# Shaping an antibody against insulin-like growth factor 1

Our target is insulin-like growth factor 1, a small growth-promoting hormone, here from the monkey Rhinopithecus roxellana. The site lies across its helices and neighbouring loops, where hydrophobic side chains sit beside acidic ones.

Here is the target: GPETLCGAELVDALQFVCGDRGFYFNKPTGYGSSSRRAPQTGIVDECCFRSCDLRRLEMYCAPLKPAKSA

And here is the starting antibody Fv: VH: EVQLVESGGGLVQPGGSLRLSCAASGFTDDVSLTNWVRQAPGKGLEWVGQILSKNGVPTTHYAESVKGRFTISRDDSKNSLYLQMNSLKTEDTAVYYCARYEFKPTPTLYWGQGTTVTVSS VL: DIVMTQTPLSLSVTPGQPASISCKSSQSLLGILGKTALNWVLQKPGQSPQRLIYEVSNRASGVPDRFSGSGSGTDFTLKISRVEAEDVGVYYCMQYRSLLTFGQGTKLEIK

Antibody residues carry HC or LC, for heavy or light chain, and are numbered sequentially along each chain; residues without a prefix are the target's. Every structure and every change in binding you will meet is computed from a model of the interface, not measured.

At the outset, the heavy chain covers G7, A8, V11 and F25, while the light chain reaches L5, F16 and L54. Both touch D12. Each step builds on the best design so far, the current lead, and is compared with it.

## The hydrophobic face and its acidic neighbours

We begin in CDR-H2 with HC L52W, and predicted binding is reduced. The leucine rests against V11 and F25; tryptophan keeps both and adds G7, L10 and V44. But HC V31 loses V11, HC L33 loses A8 and HC P107 loses D12. The large ring may gain its contacts by displacing its neighbours, and we keep leucine.

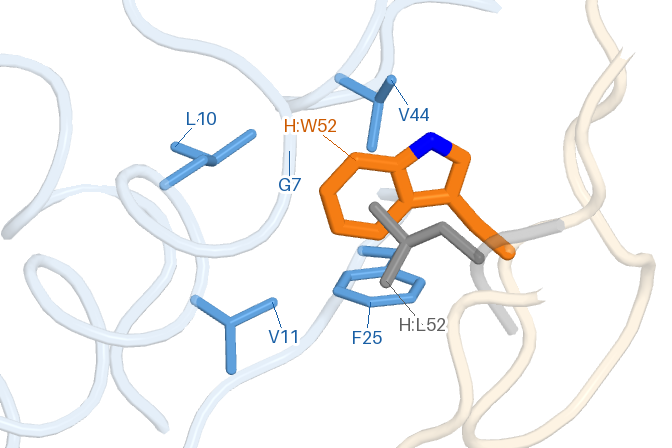
HC L52W with G7, L10, V11, F25 and V44, with the old side chain gray, the new one orange and target residues blue. Dashes in these pictures mark polar contacts in a single prediction; the text goes by what most predictions agree on, which may be fewer bonds.

LC A37S, in CDR-L1, leaves predicted binding unchanged. Either small side chain only grazes E9. Elsewhere, HC F103 and HC K104 reach Q15, and LC R97 pairs with E9, without a net benefit. Alanine stays.

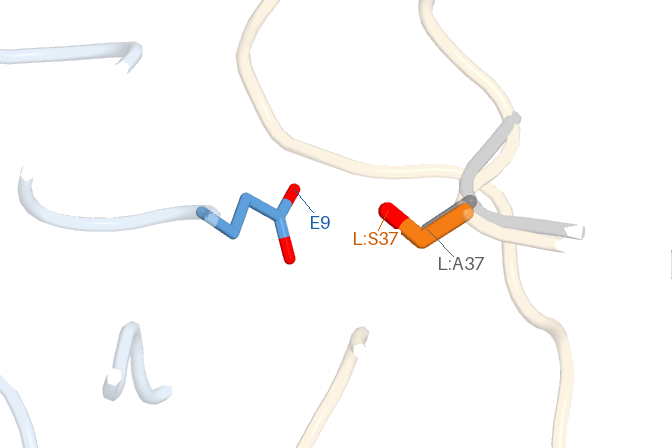
LC A37S beside E9.

Now take HC K54L with HC P107R, in CDR-H3: the pair is predicted to bind more weakly. Leucine keeps F23 and F25 and adds Y24, but gives up lysine's hydrogen bond to the F23 backbone. Arginine forms a salt bridge with D12, which proline simply leans on, while LC K35 and LC L33 lose their hold on that aspartate. Competition for D12 may be the cost, though the mutations are not tested separately. Neither is kept.

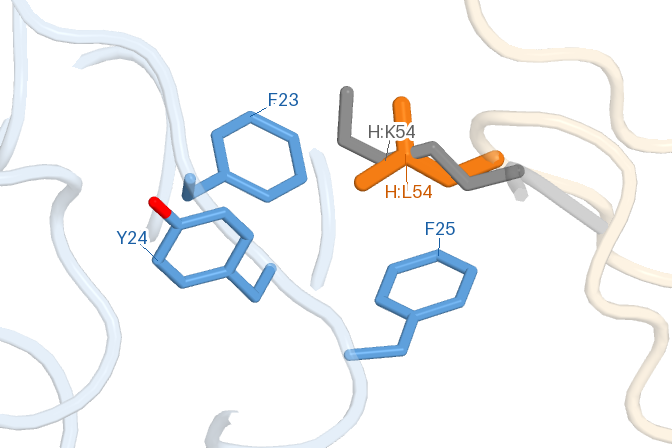
HC K54L with F23, Y24 and F25.

With HC P107T and LC A37R together, predicted affinity rises. Threonine turns proline's simple contact with D12 into a hydrogen bond, and arginine reaches much farther than alanine, forming salt bridges with E9 and D12. Matching these acids plausibly outweighs the losses: the LC K35 bridge to D12, HC L52 against V11 and LC I32 against D53. We cannot divide the credit, and both mutations enter the current lead.

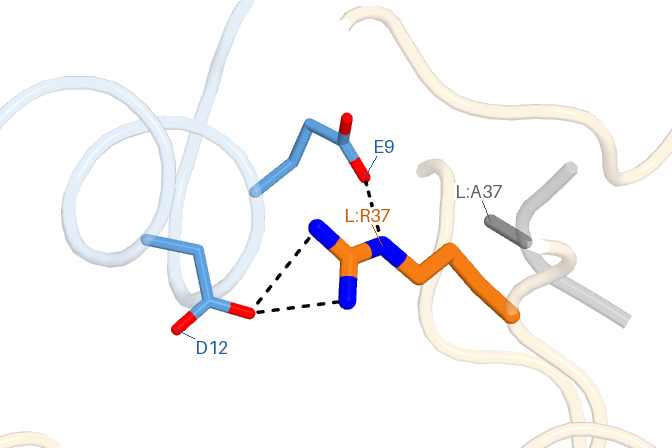
LC A37R with E9 and D12.

## Around the rim

The next step combines HC K54V and LC G31H, giving a far poorer predicted binder. Beforehand, the lysine lies against F23 and F25, and the glycine just brushes E9. Afterwards, the antibody cannot be placed reliably on the target, so we have no contacts to interpret. Branched valine, or the loss of glycine's flexibility, might distort a loop, but that is conjecture. We drop both.

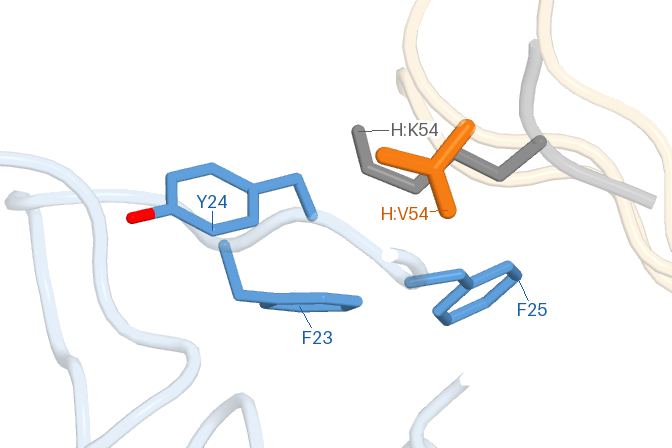
HC K54V with F23, Y24 and F25.

HC D30S, in CDR-H1, is predicted to be harmless. Neither side chain makes lasting contact with the target, which probably explains the tolerance. Other contacts shift, with HC K104 gaining a hydrogen bond to Q15 and LC R37 losing its bridge to E9. The current lead stands.

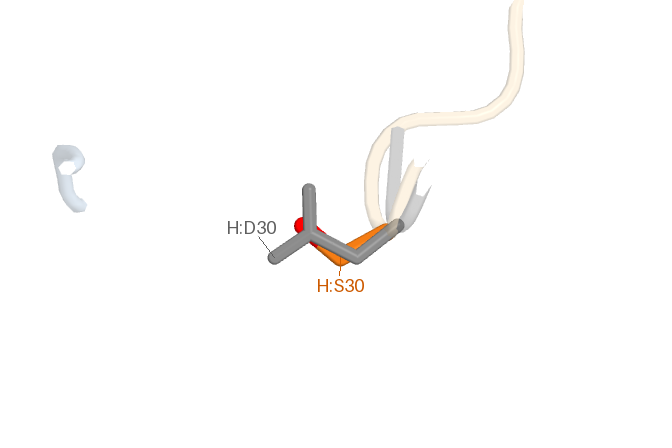
HC D30S, with no target residue near enough to draw.

Over in CDR-L1, LC I32Y leaves predicted affinity about level. Isoleucine touches L5, E9 and L54; tyrosine touches P2, L5 and A13. The hydrogen bond to E9 survives, as it comes from the antibody's backbone. This looks like an even trade of surfaces, and isoleucine remains.

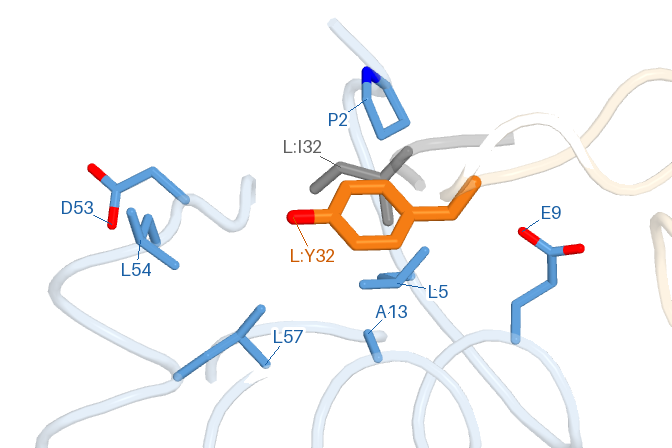
LC I32Y with P2, L5, E9, A13, D53, L54 and L57.

HC K54L returns, now alongside LC R97K in CDR-L3, and predicted binding is unchanged. Leucine again adds Y24 to F23 and F25. The new lysine pairs with E3, where arginine only skims P2 and E9. Neither is adopted. This hints that HC P107R was the earlier liability, although the background and partner mutation both differ.

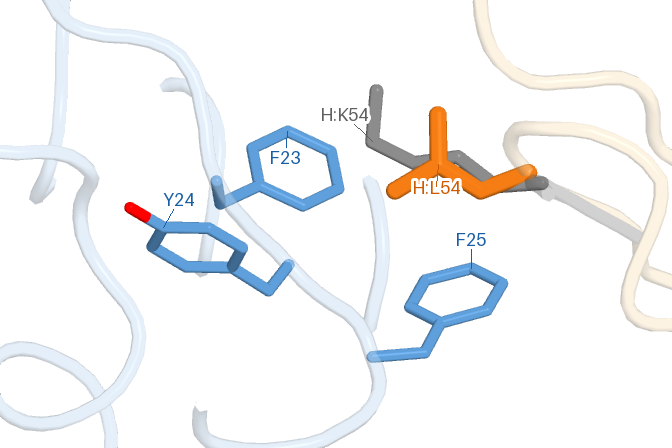
HC K54L beside F23, Y24 and F25.

## The loops around A8 and D12

HC L33W with HC T107N makes no appreciable difference to predicted binding. In CDR-H1, tryptophan covers the same G7 and A8 as leucine. Asparagine loses threonine's hydrogen bond to D12 and finds no stable partner. Gains elsewhere, such as HC L52 against V44, may offset the losses. We carry neither forward.

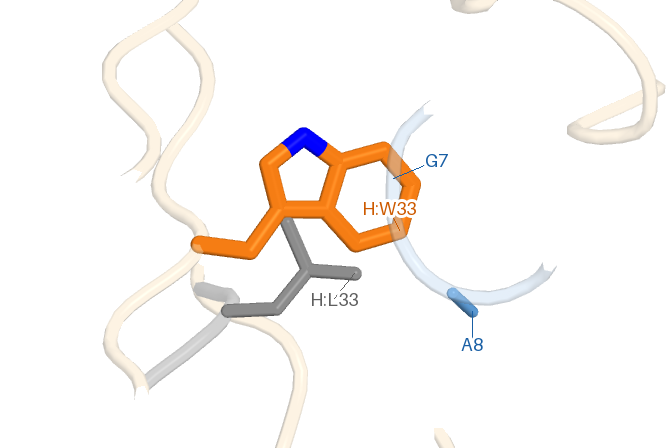
HC L33W with G7 and A8.

Within CDR-H3, we try HC Y101W with HC T107I, and the design is predicted to bind more tightly. Tryptophan sits on A8 just as tyrosine does, while isoleucine exchanges the hydrogen bond for packing against D12. HC L52 regains V11, LC I32 regains D53, and LC R97 hydrogen-bonds to the T4 backbone. With LC R37 already answering the charge of D12, a snug fit may matter more here than another polar partner. This becomes the current lead.

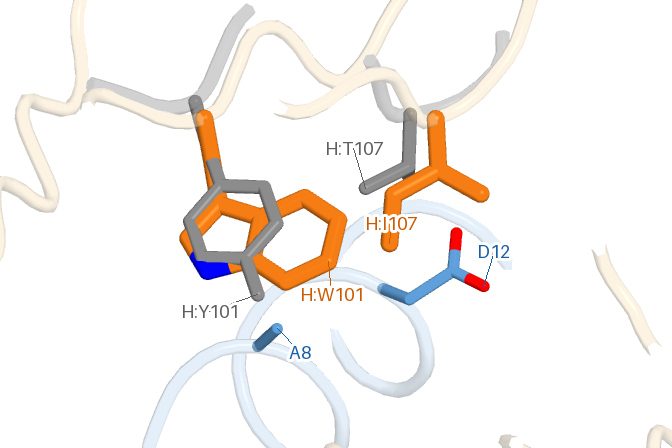
HC T107I and HC Y101W with A8 and D12.

HC P58A, in CDR-H2, is predicted to be slightly helpful. Neither residue holds a consistent contact with the target, and nothing else is gained or lost, so the contacts do not explain it. Alanine joins the current lead.

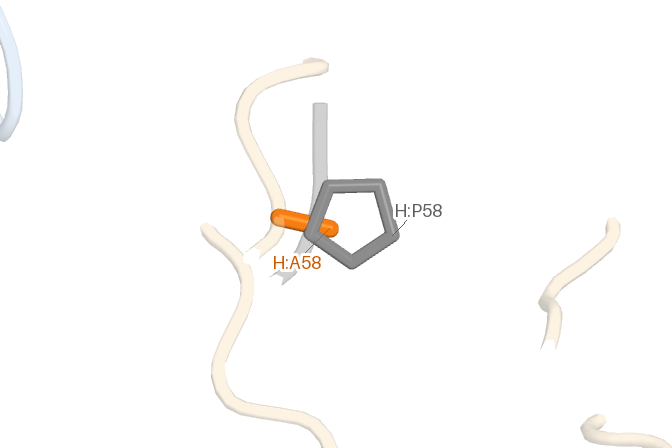
HC P58A, with no target residue near enough to draw.

For LC Y96H, in CDR-L3, predicted affinity holds steady. Both rings are at the very edge of contact with A8 and E9, so perhaps little depends on them. LC K35 loses its bridge to D12 and LC R97 gains contact with E9, with no net effect. Tyrosine stays.

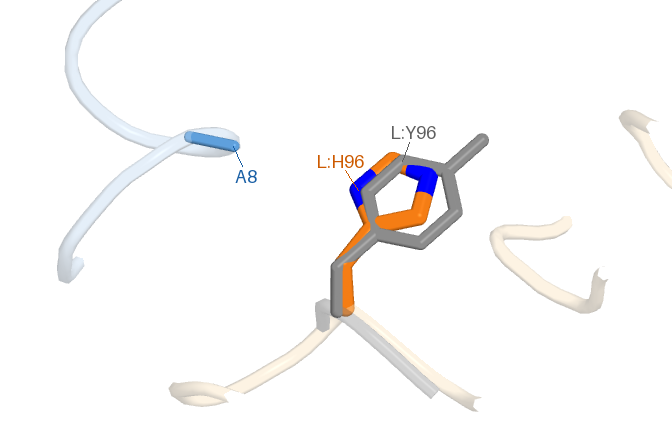
LC Y96H beside A8.

With HC I107N alone, predicted affinity falls. Asparagine makes a hydrogen bond to D12 in place of isoleucine's packing. Meanwhile LC L33 and LC R37 stop pressing against D12, and the LC K35 bridge goes. Isoleucine seems to support the whole arrangement around this aspartate better than a hydrogen bond does, and we retain it.

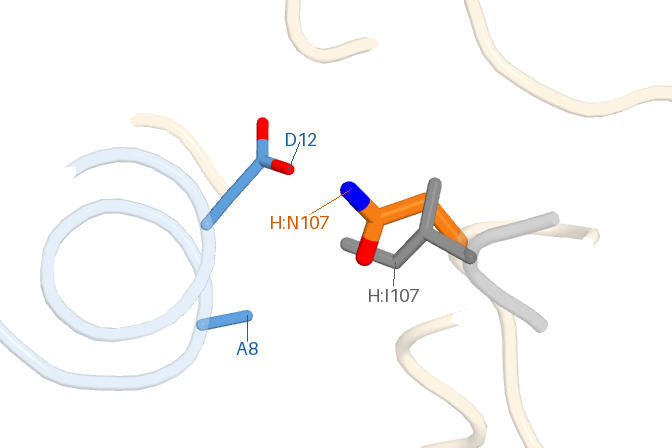
HC I107N with A8 and D12.

The reversal HC W101Y leaves predicted binding essentially the same. Either ring lies on A8, and surrounding contacts trade off: HC T59 gains F49, for instance, while LC R97 loses its bond to T4. That points to HC T107I as the main source of the earlier paired gain. The current lead keeps tryptophan.

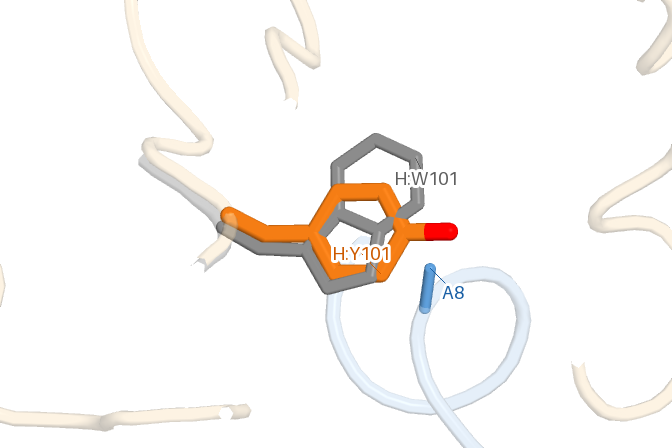
HC W101Y beside A8.

## The whole interface

The best design carries HC P58A, HC Y101W, HC P107I and LC A37R. It is a far better predicted binder than the start, with moderate confidence in its modelled interface.

Here is its sequence: VH: EVQLVESGGGLVQPGGSLRLSCAASGFTDDVSLTNWVRQAPGKGLEWVGQILSKNGVATTHYAESVKGRFTISRDDSKNSLYLQMNSLKTEDTAVYYCARWEFKPTITLYWGQGTTVTVSS VL: DIVMTQTPLSLSVTPGQPASISCKSSQSLLGILGKTRLNWVLQKPGQSPQRLIYEVSNRASGVPDRFSGSGSGTDFTLKISRVEAEDVGVYYCMQYRSLLTFGQGTKLEIK

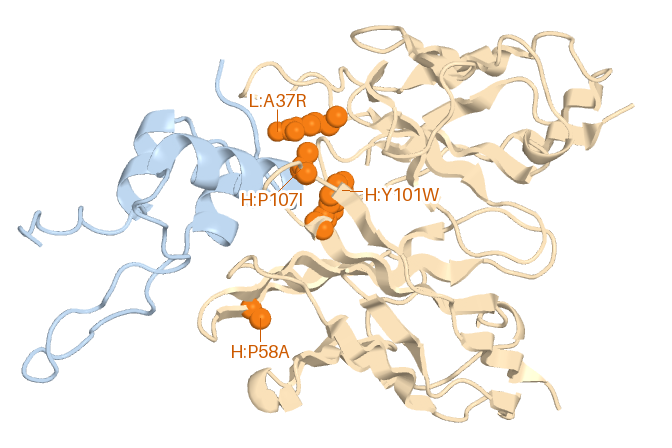
The final complex, with the target pale blue, the antibody pale orange and side chains that differ from the start as orange spheres.

So what does this target want? Around E9 and D12, the predictions favor positive charge combined with close packing. LC R37 bridges both acids, although its benefit is seen only in a paired step, and LC K35 also pairs with D12. Beside them, hydrophobic HC I107 is preferred to asparagine.

Across the nonpolar surface, the favored design puts an aromatic ring on A8, with HC W101 or HC Y101 serving about equally. HC F103 covers A8 and V11, medium-sized HC L52 meets V11 and F25, and HC K54 lies along F23 and F25. Aliphatic LC I32 covers L5 and L54, while LC L33 covers A13 and F16.

The predictions argue against tryptophan in place of HC L52, against HC K54L with HC P107R, and most strongly against HC K54V with LC G31H. They favor side chains that fit while leaving their neighbours' contacts intact.